# Side-chain preferences of a minibinder against the lactose-specific EIIA component

A helical phenylalanine, flanked by leucines and glutamates, marks the site studied here on the lactose-specific EIIA component of the bacterial phosphotransferase system (PTS). The binder is a helical protein of 84 residues. All structures and outcomes below are computed predictions, and none has been tested experimentally.

Target sequence: MNTPTIDTEEISFQIITCAGDALSKMHQALACSKEKQFSEAARFMQEANASLNEGHNSHTRLLVAESEGACASYSTLLAHAQDSLMNALLAHTLFQEFIEIYQQLHGAHDESFNVNAS

Starting binder sequence: SSFFEELLDLADDLPEILAEIPSPVQRLILEALMAGGNISPEKREKLREAAENEYKSPKAKAFVGIFADPEKMAAFLGADKSMQ

Computed backbone of the complex, before any changes:
Amino acid sequence: MNTPTIDTEEISFQIITCAGDALSKMHQALACSKEKQFSEAARFMQEANASLNEGHNSHTRLLVAESEGACASYSTLLAHAQDSLMNALLAHTLFQEFIEIYQQLHGAHDESFNVNAS
Amino acid sequence: SSFFEELLDLADDLPEILAEIPSPVQRLILEALMAGGNISPEKREKLREAAENEYKSPKAKAFVGIFADPEKMAAFLGADKSMQ
Repeated sequence: MNTPTIDTEEISFQIITCAGDALSKMHQALACSKEKQFSEAARFMQEANASLNEGHNSHTRLLVAESEGACASYSTLLAHAQDSLMNALLAHTLFQEFIEIYQQLHGAHDESFNVNAS
Repeated sequence: SSFFEELLDLADDLPEILAEIPSPVQRLILEALMAGGNISPEKREKLREAAENEYKSPKAKAFVGIFADPEKMAAFLGADKSMQ
């Protein structure tokens, strides 16, 4: 049974694309939150997470192939892809926290917004 | 509070801030977030050094500084919970 070959450059571009798509969705989510469109913000964050999962799966496929087939050749493209995915993962975590702060501030505006009490 | 105002100000520039931060530092920040702020003193010192020496942007320095300072990190995580 033949072992499938993995095109490192193709997978690296797929990872970069997934990370970029996720980051684009996160930007849209934050913009929605500033306009009090929290259901849409949550939807964009779910879509961003789906793109990150796709990128993670592609990266995992590459790591498995490397462990099975040889000394993995390092490339600057693969390193960039890995950095792009990590950046997008960090951004997703941070954007989610900031969206939740916006959501609570708008929800708390009627409950504890003391500027009107002055 | 002024801390909430600082957080919101950083949120507007978050994409640009993250672009200034080298990957090793981004990994430390993500690790700190996933651990709820519970990172080793050695890793916290690396974050502190990064906040002081690697960044020219005041916002990027302030952002990394949140995770380098145990009190600011705790306030960041507590701000999210206290607003529920």

That phenylalanine, target F98, initially meets binder L7, A11 and L14 from helix 1 and F76 from helix 5. Binder helix 2 lies along the target from D83 to L94. Each mutant is compared with its parent, the best design up to that point.

## The hydrophobic face and its edges

L18T changes a helix 1 leucine that rests against target A91 and L94. The model predicts that the mutation weakens the interface. The mutant cannot be placed reliably on the target, but a shorter, more polar threonine probably covers this nonpolar patch less well.

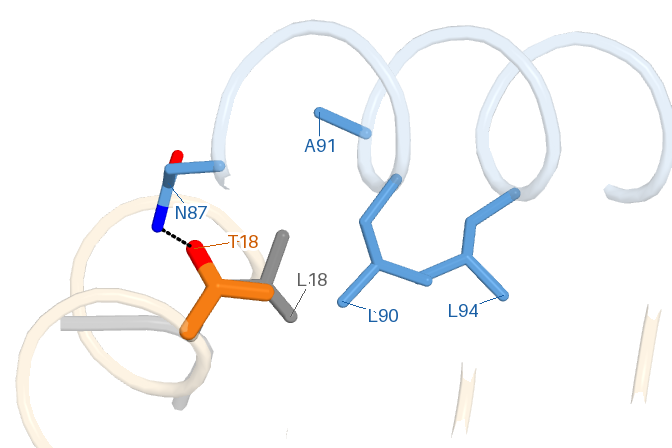
L18T is shown near target N87, L90, A91 and L94, with the old side chain gray, the new one orange and target residues blue. The close-ups each come from a single predicted structure, whose polar contacts are dashed; the discussion ignores those that don't recur across predictions.

D80M replaces a helix 5 aspartate that touches target E97 and lies close to the negative charges of both E97 and E100. With D80M in place, the binder is predicted to underperform the parent. No dependable binding geometry emerges. Removing a like charge appears insufficient, perhaps because a long hydrophobic side chain suits this acidic edge poorly.

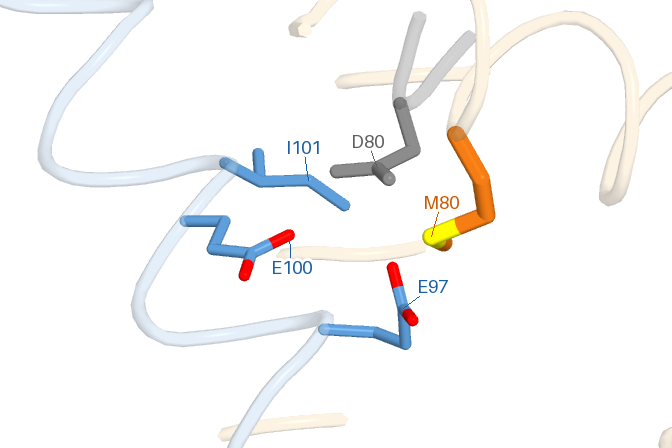
D80M is shown with target E97, E100 and I101.

M83F alters a loop methionine near the binder's C terminus that leans on target Q104. Predicted binding holds steady, and the parent is retained. The phenylalanine only grazes Q104, suggesting that close packing here contributes little.

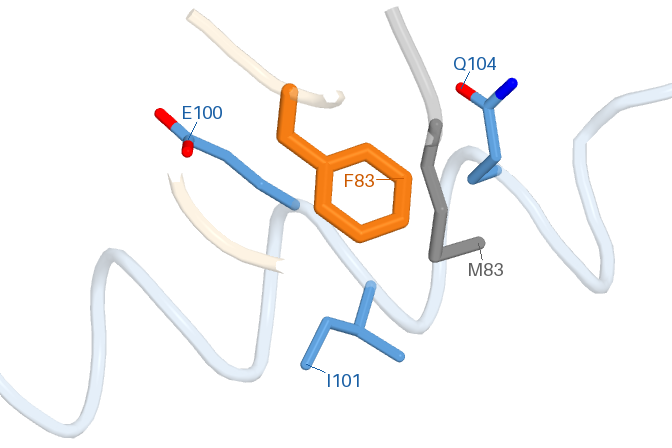
M83F is shown with target E100, I101 and Q104, the old binder being superimposed on the new pose.

A11L enlarges a helix 1 alanine that sits against target F98. Placed in the parent, it shifts modelled binding unfavorably. The mutant's contacts are uncertain, although one reasonable inference is that the space beside F98 accommodates little more than a methyl group.

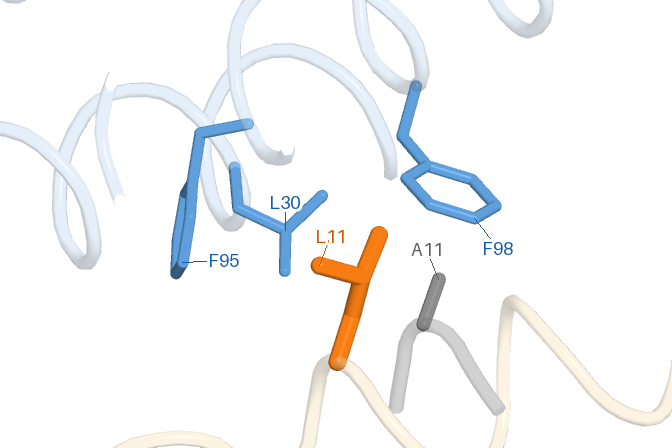
A11L is shown with target L30, F95 and F98.

L14R substitutes the helix 1 leucine nestled among target L94, F95 and F98. This mutant's predicted binding is weaker than the parent's. It adopts no well-defined position on the target, plausibly because these nonpolar residues cannot compensate for burying a charge.

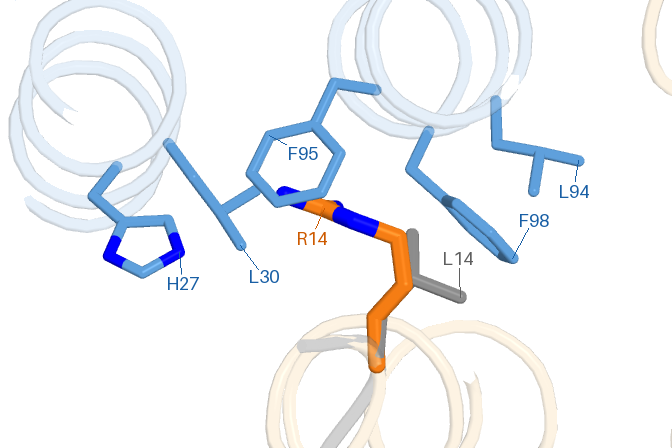
L14R is shown with target H27, L30, L94, F95 and F98, the mutant being superimposed on the earlier design's pose.

F4L changes a phenylalanine near the start of helix 1 that has no consistent target contact. The model indicates a stronger interface, and this mutant becomes the parent. The leucine reaches target I101, and may fit the end of the hydrophobic face more readily than the rigid ring.

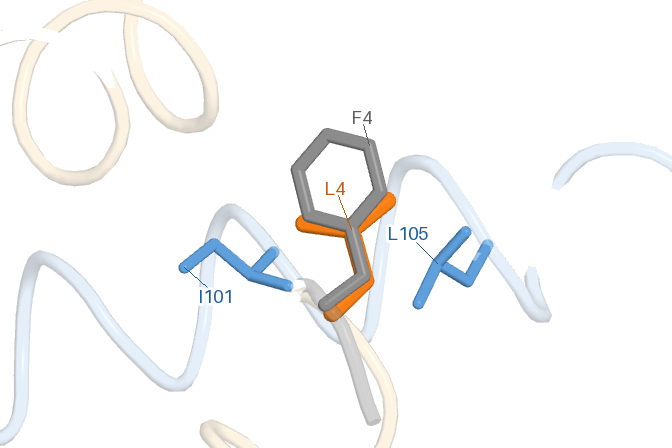
F4L is shown with target I101 and L105.

## The acidic edge and the aromatic center

M34K/D80S changes a helix 2 methionine with no persistent target contact together with the helix 5 aspartate. In this parent, binder D80 touches target E97, lies near E100 and forms a backbone hydrogen bond with Q104. With both mutations in place, the binder is predicted to outperform the parent by a wide margin, and both are carried forward.

Binder S80 packs against and hydrogen bonds to target E97, while binder K34 makes no regular contact. Exchanging charge repulsion for a hydrogen bond is a plausible explanation, but neither mutation is tested alone, so the gain belongs to the pair.

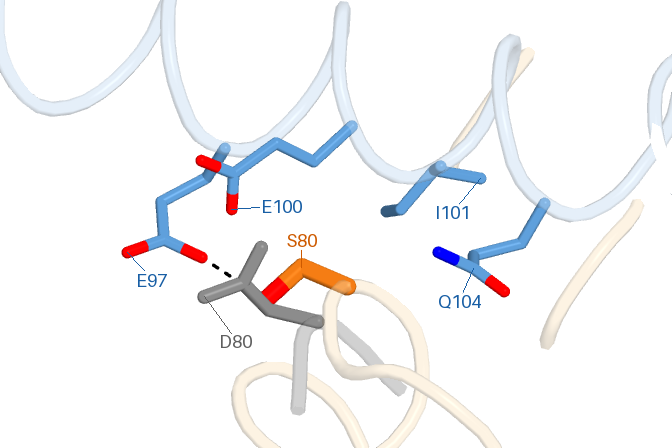
D80S is shown with target E97, E100, I101 and Q104.

L14V/F76N alters two binder residues that share target L94 and F98. L14 also meets target F95, and F76 meets target E97. Predicted binding deteriorates sharply. The valine retains F95 and F98 but loses L94, and the asparagine has no stable partner.

Elsewhere, binder I29, L33 and F63 release target L90, T93 and L94, respectively. Binder L8 and P15 gain packing with target F98 and L23, and binder D12 gains a backbone hydrogen bond with target H27. Shrinking both side chains probably hollows out the hydrophobic core of the interface, although their separate effects are unknown.

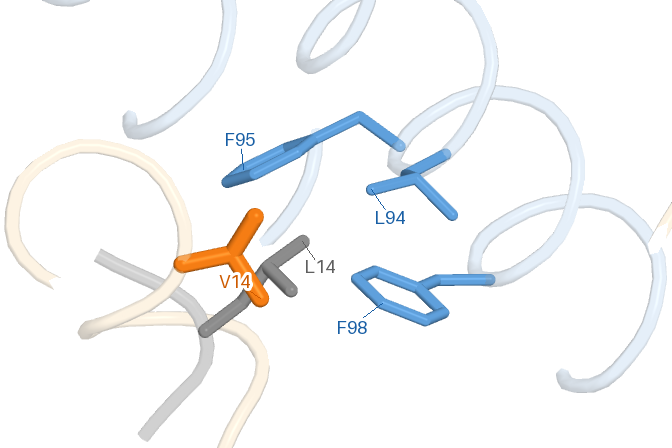
L14V is shown with target L94, F95 and F98.

## The helix 2 rim

S23A removes the hydroxyl from a helix 2 serine that just brushes target D83. Introduced into the parent, it leaves computed binding where it was and is not adopted. The alanine settles against D83, and binder L4 regains contact with target I101, but these additions seem to count for little.

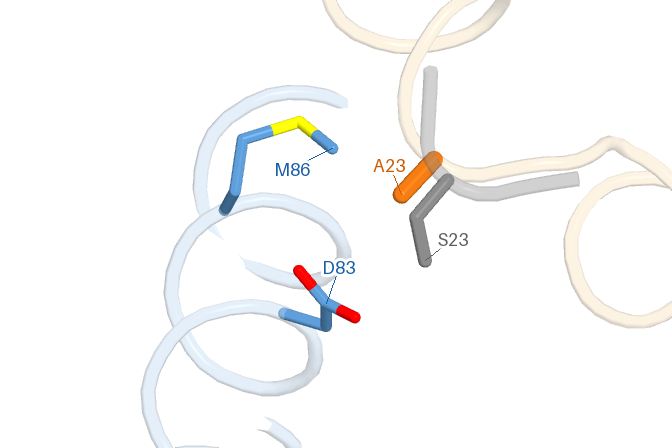
S23A is shown with target D83 and M86.

## Helix 1 and the flanking contacts

A11I/K81E changes the alanine facing target F98 and a loop lysine in marginal contact with target Q104. This mutant's expected binding is far weaker than the parent's. The isoleucine contacts target L30 and F98, binder L7 also picks up F98, and the glutamate finds no lasting partner. As with A11L, added bulk may hold the helices apart. Reversing a charge near the target's acidic edge could also contribute.

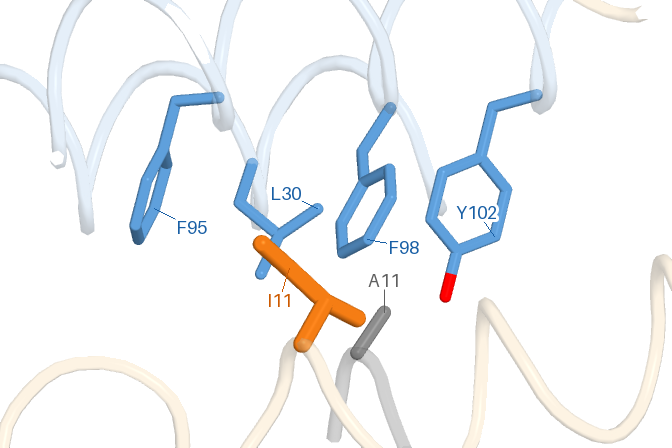
A11I is shown with target L30, F95, F98 and Y102.

L8V/S80I replaces a helix 1 leucine lying against target Y102 and the serine hydrogen bonded to target E97. According to the model, the pair greatly weakens the interface. Both new residues touch the same partners, but the hydrogen bond disappears. Binder F76 and A79 lose target E97 and I101, respectively, while binder L7 and R27 gain target F98 and M86. Together with D80M, this suggests that hydrophobic residues at position 80 unsettle helix 5, though the shorter valine may share responsibility.

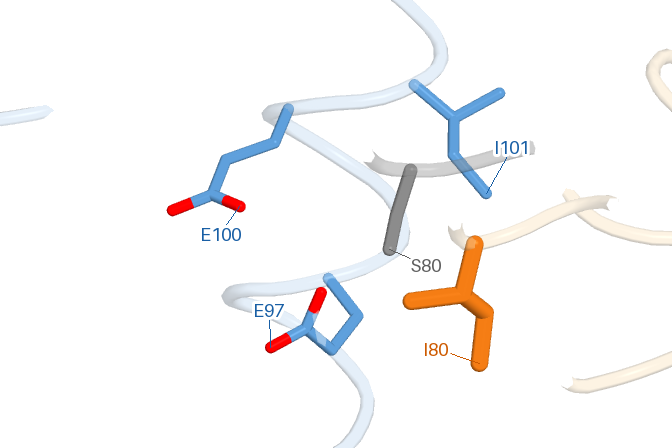
S80I is shown with target E97, E100 and I101.

P15I replaces a helix 1 proline that contacts target H27 and F95. With P15I in place, the binder is predicted to outperform the parent, and the mutation is kept. The isoleucine retains F95 and exchanges H27 for target L23, a more hydrophobic partner. It also restores a backbone amide hydrogen, which may regularize the helix.

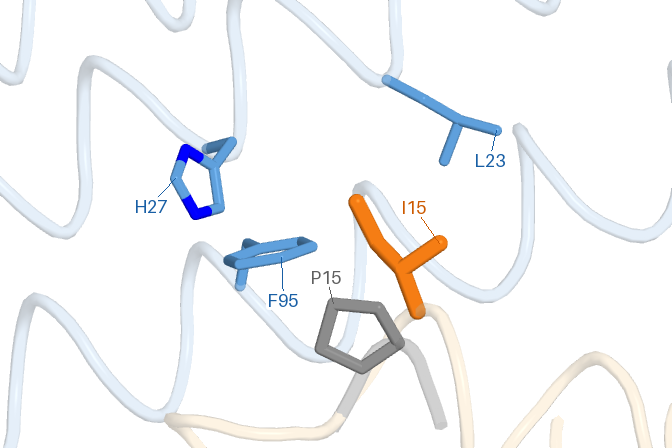
P15I is shown with target L23, H27 and F95.

I15M puts a longer, unbranched side chain in place of that isoleucine, which bridges target L23 and F95. Modelled binding deteriorates markedly. The methionine keeps both partners and adds target H27. Binder R27 gains a salt bridge with target D83, while binder L30 and F76 lose target T93 and I101. The local contacts do not explain so large a decline. Since methionine also restores the amide hydrogen, isoleucine's advantage more likely lies in its compact, branched shape.

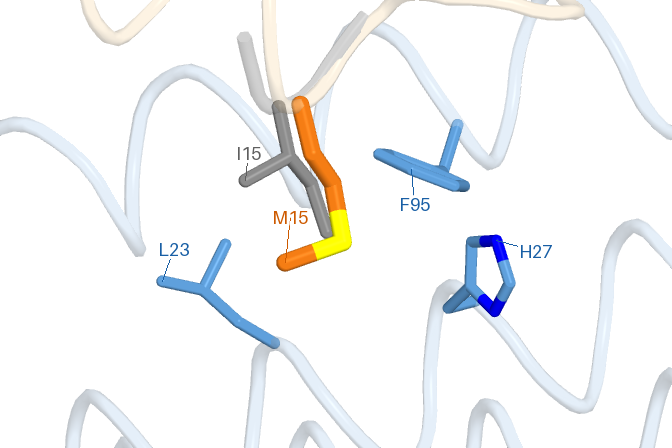
I15M is shown with target L23, H27 and F95.

L14F/R27K changes the leucine among target L94, F95 and F98 and a helix 2 arginine that now only skims target M86. Placed in the parent, the pair shifts predicted binding very unfavorably. The phenylalanine keeps the leucine's partners and adds target A91, and the lysine lies against M86. Binder L18 trades target L94 for N87, and binder F76 loses target I101. The larger ring may displace its neighbors, but an effect of R27K cannot be excluded.

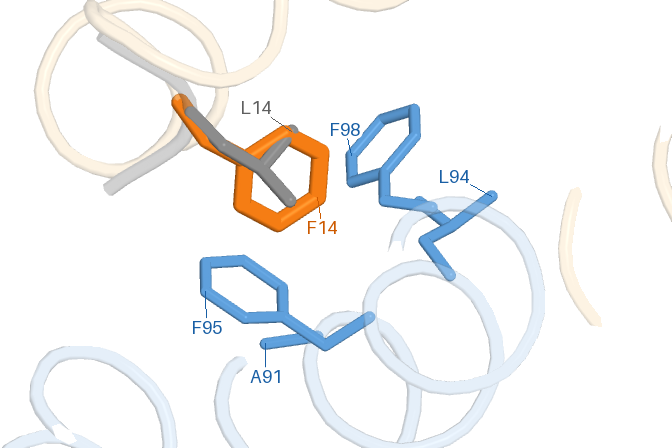
L14F is shown with target A91, L94, F95 and F98.

## The helix 2 and helix 5 rims

S23A is examined again in the current parent, where the serine hydrogen bonds to target D83. This mutant's predicted binding is on par with the parent's, and serine stays. The alanine rests on D83, and binder L30 loses target T93. Target Q104 gains a backbone hydrogen bond with binder S80 and packing with binder M83. The hydroxyl at position 23 thus appears dispensable in both backgrounds.

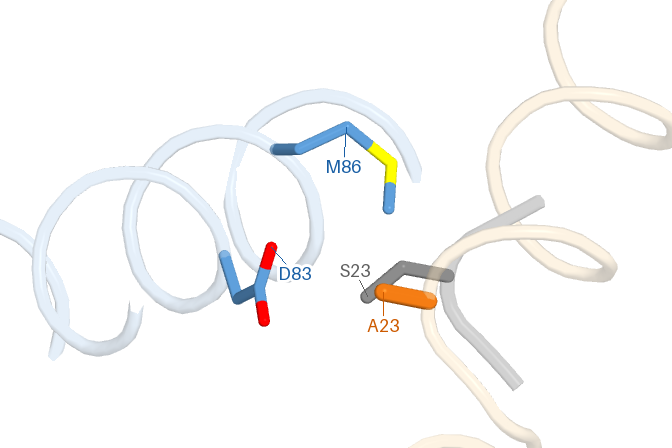
S23A is shown with target D83 and M86.

A79I enlarges a helix 5 alanine that touches target I101. The model leaves the interface about as strong as before, and the parent is unchanged. The isoleucine still meets I101, and binder M83 gains target Q104. This position seems to have room for extra bulk without benefiting from it.

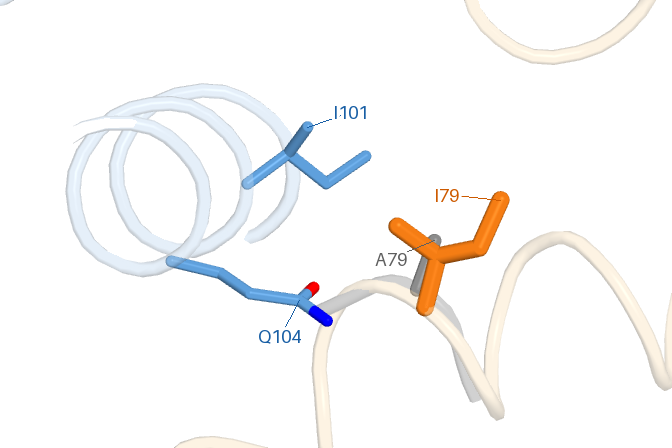
A79I is shown with target I101 and Q104.

I15P/S80H reverts the isoleucine contacting target L23 and F95 and replaces the serine bonded to target E97. With both in place, the binder is predicted to fall far short of the parent. The proline touches only target H27. The histidine leaves E97 for target E100, I101 and Q104, and binder F76 loses I101. Undoing P15I probably accounts for part of the decline, and its size suggests that the bulky histidine adds to it.

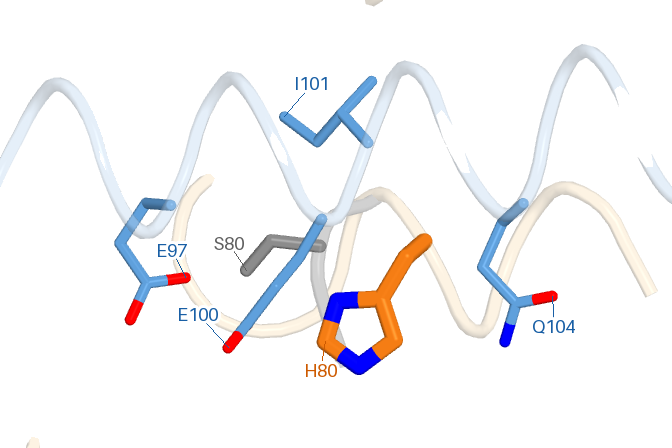
S80H is shown with target E97, E100, I101 and Q104.

## The whole interface

The best design overall is F4L/P15I/M34K/D80S, which has a confidently modelled interface and is predicted to bind far better than the starting design.

Final binder sequence: SSFLEELLDLADDLIEILAEIPSPVQRLILEALKAGGNISPEKREKLREAAENEYKSPKAKAFVGIFADPEKMAAFLGASKSMQ

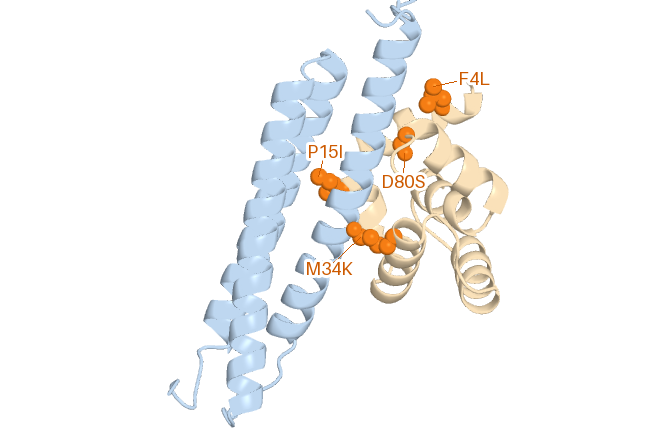
The final complex is shown with the target pale blue, the binder pale orange and the side chains that differ from the start as orange spheres.

The predictions favor closely fitted hydrophobic coverage of target L90, A91, L94, F95 and F98. On binder helix 1, this means a small alanine at 11, leucines at 14 and 18, and a branched isoleucine at 15 that reaches target L23. Leucine is preferred to phenylalanine at 4, where it finally rests on target L105. From helix 5, aromatic F76 spans target L94, E97, F98 and I101. At the acidic edge, the favored residue is a small, neutral hydrogen bond donor, binder S80, assessed only alongside M34K.

Other modelled contacts remain unprobed. These include the salt bridge from binder D12 to target K34, the hydrogen bond from binder Q26 to target N87, and the packing of binder I29, L30, L33 and F63 across target L90, T93 and L94. Binder positions 23, 79 and 83 tolerate the substitutions tried.

The predictions disfavor extra bulk at binder position 11, arginine at 14, methionine or proline at 15, threonine at 18 and methionine at 80. Paired mutations also argue, less directly, against resizing L14, making 76 small and polar, or placing other large residues at 80. Throughout, side-chain shape and chemistry appear to matter more for predicted binding than touching additional target residues.